The target was a DUF2225 domain-containing protein from Peribacillus.

Target sequence: MEIIMEKVSSQSIPHHFSKERSIKDAINTYMLASYCGALKKEKHIILAGICLRIAWLYRINQTKEQEERFLKFALKEYEASYSTGDFSGTQVSETKILYLAGDISRRIGNEKAAIKYFSLVFERQKNAREASIIQMARDRFQELKQKHETSHPMLLH

Starting nanobody binder, numbered sequentially like the target: QVQLVESGGGLVQPRGSLRLSCAASGFTIKGSLMSWYRQAPGKEREMVSTIYDGLDFTNYSDSVKGRFTISRDNAKNTVYLHMNSLKPEDTAVYYCNAILKRNDPWGQGTQVTVSS

Predicted structure:
């Protein structure tokens, strides 16, 4: 598991000519890491990161259905990490988890969940060390707000 | 000149009620995410309630759920916090907050004191 994850983290994808095969190889490697992690009952925060990386690989390979599937898996694992606290001692903060949960919810179309998670990020707005995460959440919220304003607000009641 | 002005605080007996108001100027509260926070002496500021009308969204902290209600009046550009069944633990300065594109303005606060 850790060796596989370390390998993919440092791997550069040859871009000029075998990019599609390299993406498929990366997907297969991360899928194996997800499977081995599940067998070892790995931390939710680790499984969340693996699932999010798989979703990203499917996005660049233009496989929208699989991207959305793995975004949903990642969201479940981030939510489990938040509730259990298993991110403690990692380089991933609670605020980052809340932001990622909000951003994933927005991307899969669950806008109420996105607002809920972003509001939890905003509760931490006095934490200067996390100002960039809070700004990212503000930016994503403004995108949702603009969408609601252009989709005929009178019909939303 | 974005501004938020809270009012309606005061001294109230336990189990009493108050209505706080947050009047906004320089931006429109319709379509904005508006929140009430409070800060008790010696404590960190904490979220009390949040409202966003784009999705008919409201949220409450566990400590006030069922007792407090957030609402808005877009015509008056004002957000309200209806506080019922007040407890001494609700004693705090109450602040209004908005999340805008580049900033998150705060009001000066209004004191709520629940005598024991």
């Amino acid at each position: 598991m850790e060796i596989i994850m370390e390998k993919v983290s440092s791997q550069s994808i040859p871009h000029h000519f075998s990019k599609e095969r390299s993406i498929k190889d990366a997907i297969n490697t991360y899928m194996l890491a997800s499977y081995c992690g599940a067998l070892k009952k790995e931390k939710h925060i680790i499984l969340a990161g693996i699932c999010l990386r798989i979703a990203w690989l499917y996005r660049i390979n233009q496989t929208k259905e699989q991207e959305e599937r793995f975004l949903k898996f990642a969201l479940k694992e981030y939510e489990a990490s938040y509730s259990t606290g298993d991110f403690s001692g990692t380089q991933v903060s609670e605020t980052k988890i809340l932001y990622l949960a909000g951003d994933i919810s927005r991307r899969i179309g669950n806008e109420k969940a996105a607002i809920k998670y972003f509001s939890l990020v905003f509760e931490r707005q006095k934490n200067a060390r996390e100002a960039s995460i809070i700004q990212m959440a503000r930016d994503r919220f403004q995108e949702l707000k603009q969408k609601h304003e252009t989709s005929h607000p009178m019909l939303l009641h | 000149q974005v501004q938020l002005v809270e009012s309606g605080g005061g001294l109230v007996q336990p189990r009493g009620s108050l209505r706080l108001s947050c009047a906004a100027s320089g931006f429109t509260i319709k379509g904005s995410l508006m929140s009430w926070y409070r800060q008790a002496p010696g404590k960190e500021r904490e979220m009390v309630s949040t409202i966003y009308d784009g999705l008919d969204f409201t949220n409450y902290s566990d400590s006030v759920k069922g007792r407090f209600t957030i609402s808005r009046d877009n015509a008056k550009n004002t957000v309200y916090l209806h506080m019922n069944s007040l407890k001494p633990e609700d004693t705090a300065v109450y602040y209004c907050n908005a999340i805008l594109k580049r900033n998150d303005p705060w009001g000066q606060g209004t004191q709520v004191t629940v005598s024991s």

All structures and binding outcomes here come from computation rather than experiment.

The first trial made L55I/K101A in the starting design, the initial template. In CDR2, L55 lay against target E111, K112, I115 and H148, while K101 in CDR3 touched target Q142. The variant's predicted affinity was higher than the template's. Both new residues kept the same partners, and elsewhere binder K30 reached target L155 and binder W106 gained a hydrogen bond to target Q125. These contacts did not reveal which substitution helped. Both were carried into the new template.

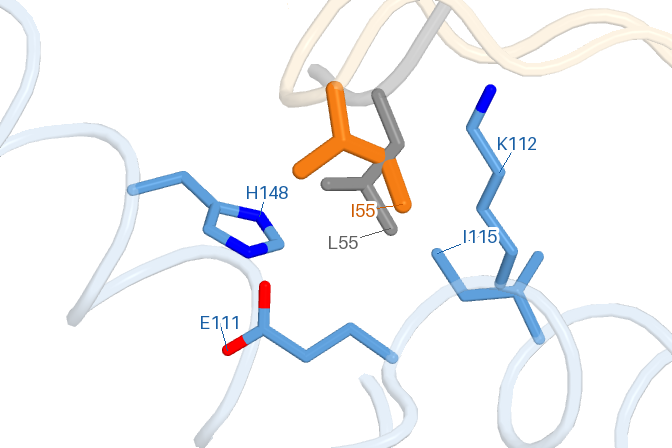
L55I with target E111, K112, I115 and H148, showing the old side chain in gray, the new one in orange and target residues in blue. These views use one predicted model apiece and draw its polar contacts as dashes; the discussion ignores those that don't recur across predictions.

L33R/A101G replaced a CDR1 leucine resting on target F141 and the alanine beside target Q142. Within the binder, this change sharply decreased predicted affinity for the target. No reliable pose emerged. A charge against an aromatic surface may have been costly, or glycine may have loosened CDR3. The template was unchanged.

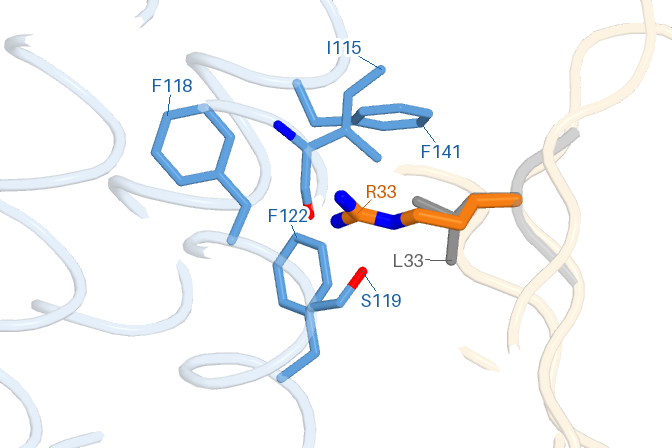
L33R overlaid on the earlier pose, with target I115, F118, S119, F122 and F141.

G31L added a side chain in CDR1, where glycine had offered only a backbone hydrogen bond to target K145. With the template as the baseline, it raised predicted affinity. L31 kept that bond and packed against target K145 and E149, probably covering the nonpolar stems of their side chains. Binder L33 also reached target F122, although hydrogen bonds from binder M47 to target E123 and binder W106 to target Q125 disappeared. G31L joined the template.

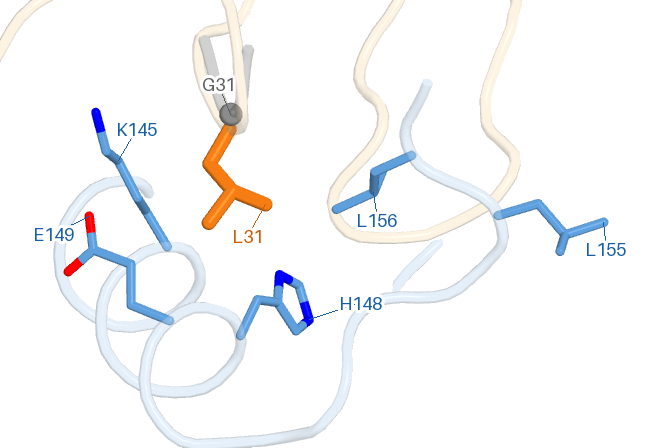
G31L with target K145, H148, E149, L155 and L156.

I55Y put an aromatic ring where isoleucine now contacted target E111, K112 and I115. Modelled affinity was far lower than the template's. Y55 hydrogen-bonded to target E111 and packed against it, I115 and H148, but no longer touched K112. Binder Y52 lost both its packing and its hydrogen bond with target H148, suggesting that the larger ring displaced a more valuable neighbor. I55 was retained.

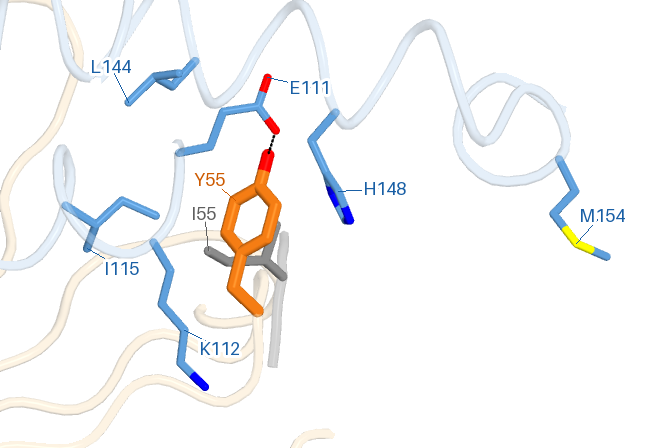
I55Y with target E111, K112, I115, L144, H148 and M154.

Y52F/D53Q altered adjacent CDR2 residues. Y52 sat against target I115, F141 and H148 and hydrogen-bonded to that histidine, whereas D53 had no consistent partner. The change greatly decreased the binder's predicted affinity, and the complex could not be modelled with confidence. Losing the tyrosine hydroxyl was a plausible cause, though D53Q might have disturbed the loop. Neither was kept.

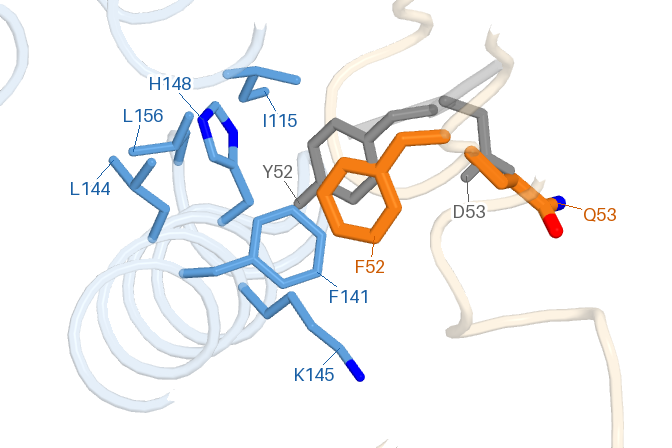
Y52F/D53Q with target I115, F141, L144, K145, H148 and L156.

Y52R/D56W replaced the same tyrosine along with a CDR2 aspartate that only grazed target K112. Against the template baseline, the pair lowered predicted affinity steeply and left the pose uncertain. Arginine probably suited the hydrophobic surface of target I115 and F141 poorly, but the bulky tryptophan could also have contributed. The template stayed as it was.

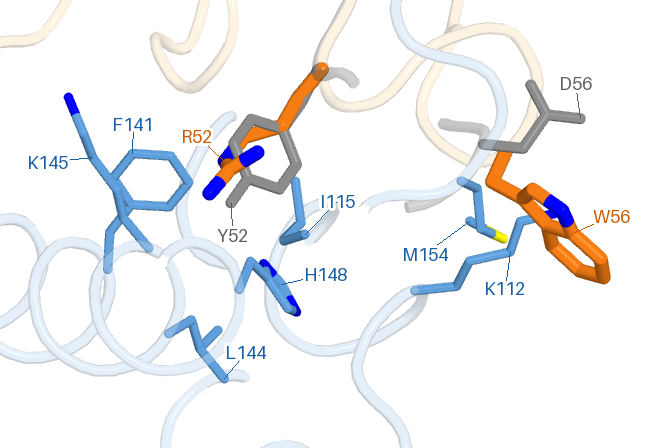
Y52R/D56W overlaid on the earlier pose, with target K112, I115, F141, L144, K145, H148 and M154.

L33G/A101Y removed the side chain spanning target F122 and F141 and enlarged the one touching target Q142. The variant's computed affinity was much lower than the template's, with no dependable pose. Glycine may have left a gap over the two rings, and tyrosine may have crowded CDR3 against the target. Both were discarded.

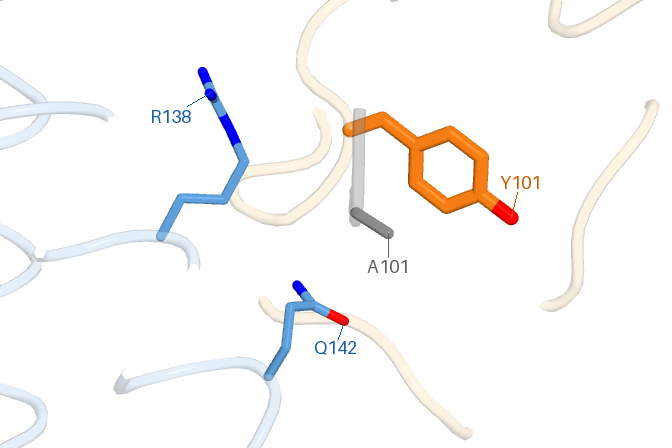
A101Y overlaid on the earlier pose, with target R138 and Q142.

I99Q/D104S changed two CDR3 residues. I99 rested on target F122, while D104 touched target Q125 and formed a salt bridge with target R138. This change increased the binder's predicted affinity for the target. Q99 still packed against F122 and added hydrogen bonds to Q125 and R138, and S104 also hydrogen-bonded to Q125. These neutral polar contacts apparently more than compensated for the lost salt bridge, although the trial did not separate the two substitutions. Both entered the template.

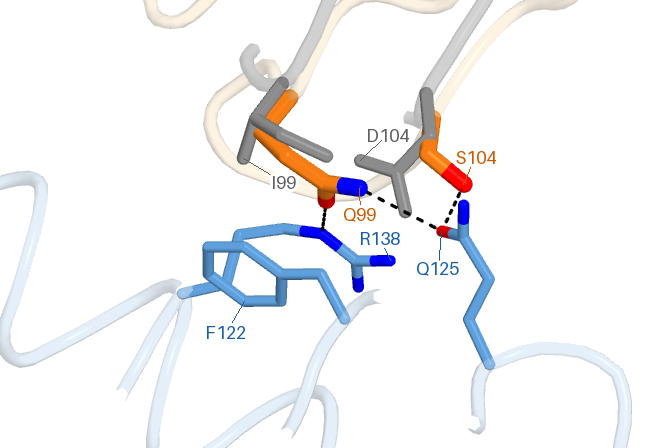
I99Q/D104S with target F122, Q125 and R138.

Q99F exchanged that glutamine, with its contacts to target F122, Q125 and R138, for an aromatic residue. Relative to the template, it lowered predicted affinity by a wide margin. F99 packed against F122 and R138 but could not make the side-chain hydrogen bonds. The backbones of binder L100 and N103 gained bonds to target R138, while binder N97 lost its bond to target Q125 and binder A101 its backbone bond to target Q135. The glutamine amide seemed to organize a polar network that packing could not replace, and Q99 stayed.

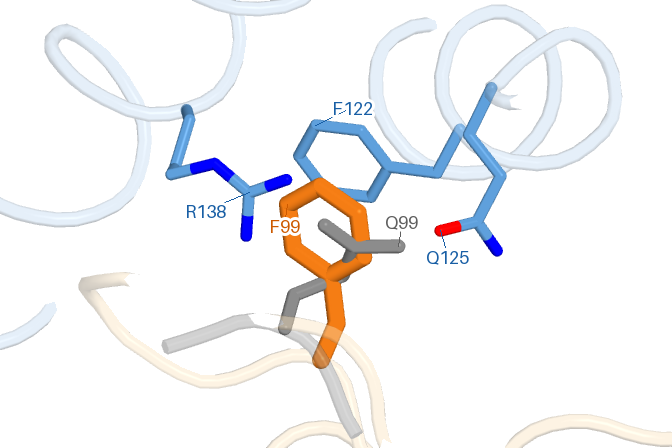
Q99F with target F122, Q125 and R138.

L31D/L33V altered both CDR1 leucines. L31 touched target E149 and bonded through its backbone to target K145, and L33 covered target F122 and F141. Expected affinity was far below the template's, and no clear pose was found. Aspartate may have been repelled by E149, while valine may have been too short to span the rings. Both leucines were retained.

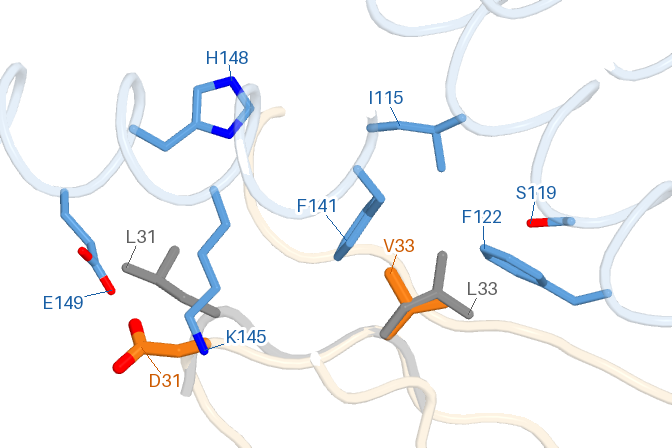
L31D/L33V overlaid on the earlier pose, with target I115, S119, F122, F141, K145, H148 and E149.

G54K/Q99F replaced a CDR2 glycine that brushed target H148 and the glutamine bonded to target Q125 and R138. The change markedly decreased the binder's predicted affinity and gave no trustworthy pose. Because Q99F had already caused a large drop alone, little could be inferred about G54K. The pair was dropped.

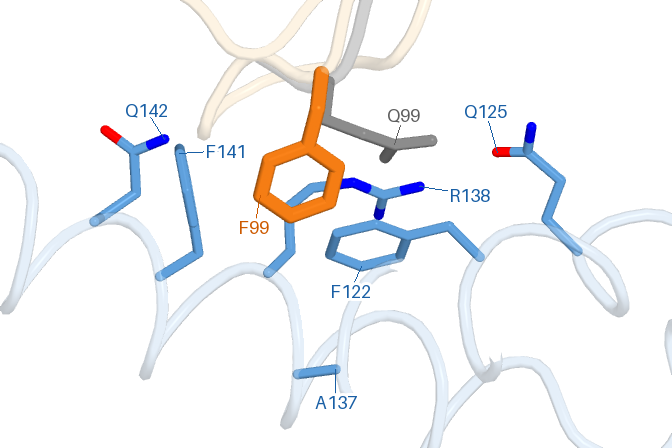
Q99F overlaid on the earlier pose, with target F122, Q125, A137, R138, F141 and Q142.

Y52R was next made alone, removing the tyrosine that engaged target I115, F141 and H148. Compared with the template, it lowered predicted affinity sharply, and the binder could not be placed reliably. Y52R was therefore sufficient for such a drop without D56W. A flexible, charged side chain probably could not reproduce the ring's packing and its bond to the histidine. Y52 remained.

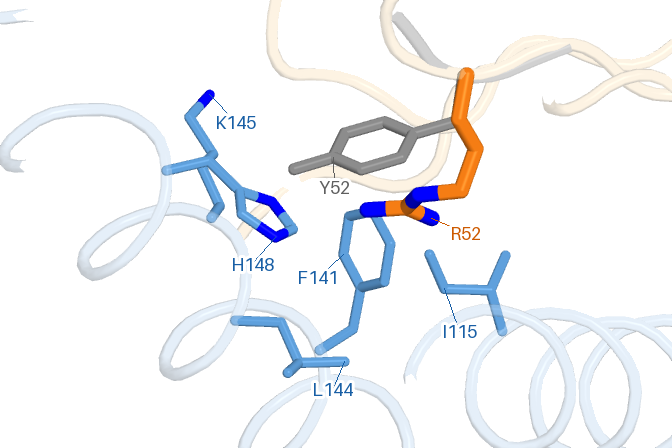
Y52R overlaid on the earlier pose, with target I115, F141, L144, K145 and H148.

L31E/R102D placed acids at the leucine beside target K145 and E149 and at a CDR3 arginine in marginal contact with target Q135 and R138. The variant's predicted affinity was far lower than the template's, and its pose was unresolved. Repulsion from E149 would fit both acidic substitutions at position 31, but neither was made alone, and the charge reversal at 102 may have mattered. The template was kept.

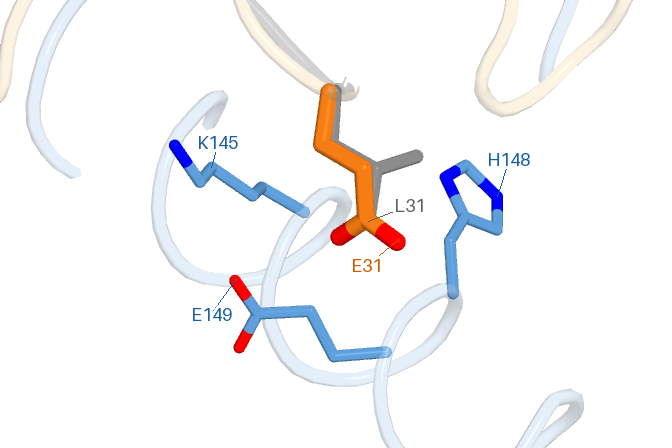
L31E overlaid on the earlier pose, with target K145, H148 and E149.

G54N/S104T changed the glycine near target H148 and the serine hydrogen-bonded to target Q125. Together they greatly decreased the binder's computed affinity. Without a reliable pose, contacts offered no explanation. CDR2 might have needed glycine's backbone freedom, or threonine's extra methyl group might have hindered the hydrogen bond. Neither was adopted.

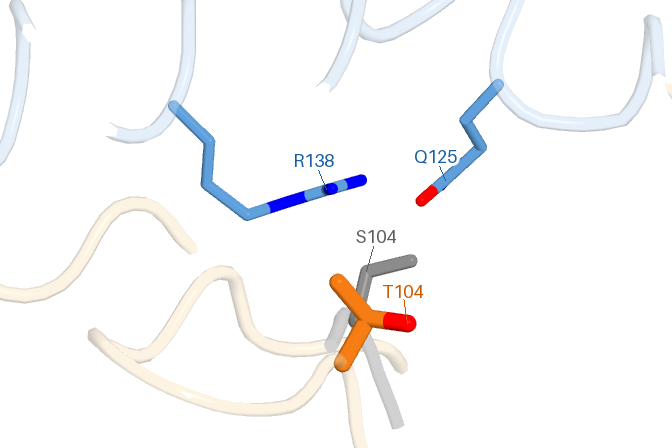
S104T with target Q125 and R138.

L33F/S104A enlarged the residue lying on target F122 and F141 and removed the hydroxyl bonded to target Q125. With the template as the baseline, predicted affinity fell steeply, and no convincing pose remained. Phenylalanine may have overfilled a space suited to leucine, and alanine could not make the serine's side-chain bond. The template again stood.

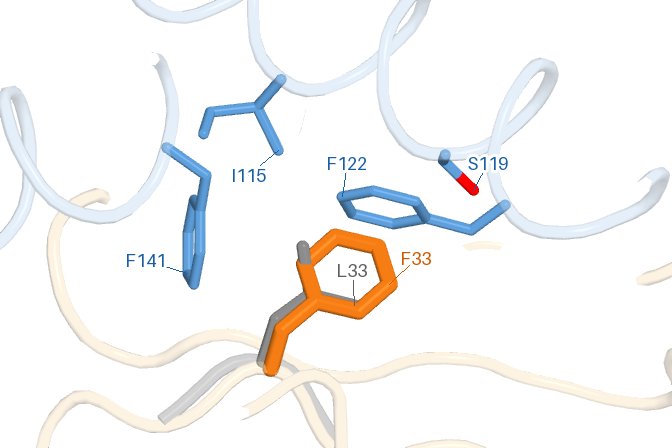
L33F with target I115, S119, F122 and F141.

The best design overall carried G31L/L55I/I99Q/K101A/D104S. Its predicted affinity was far higher than that of the starting design, and its interface was modelled with confidence.

Final binder sequence: QVQLVESGGGLVQPRGSLRLSCAASGFTIKLSLMSWYRQAPGKEREMVSTIYDGIDFTNYSDSVKGRFTISRDNAKNTVYLHMNSLKPEDTAVYYCNAQLARNSPWGQGTQVTVSS

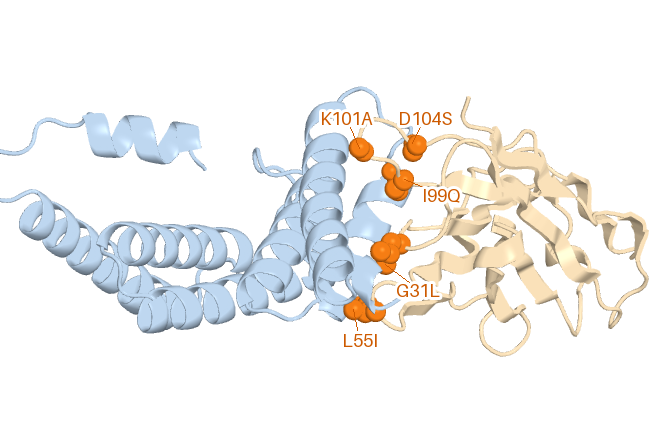
The final complex, with the target in pale blue, the binder in pale orange and side chains that differ from the start as orange spheres.

The predictions favored a binder that covered the target's helical face with closely fitted hydrophobic side chains. Binder Y52 was central, packing against target I115 and F141 while hydrogen-bonding to H148. Around it, the preferred binder residues were a compact aliphatic side chain at 55, leucine at 31 beside target K145 and E149, and leucine at 33 across target F122 and F141. Binder F57 contacted target I115 and K116, and framework residues Y37 and M47 contacted target E123, but these positions were never varied.

At target Q125 and R138, the predictions favored neutral hydrogen-bonding groups, supplied by binder Q99 and S104 with support from N97. Alanine sufficed at binder position 101, beside target Q142. The clearest substitutions to avoid, each tested alone, were Y52R, I55Y and Q99F. Acids at binder position 31, replacements for L33 or G54, and further changes to A101 or S104 also accompanied large predicted losses, but only in pairs, so their individual costs remained uncertain.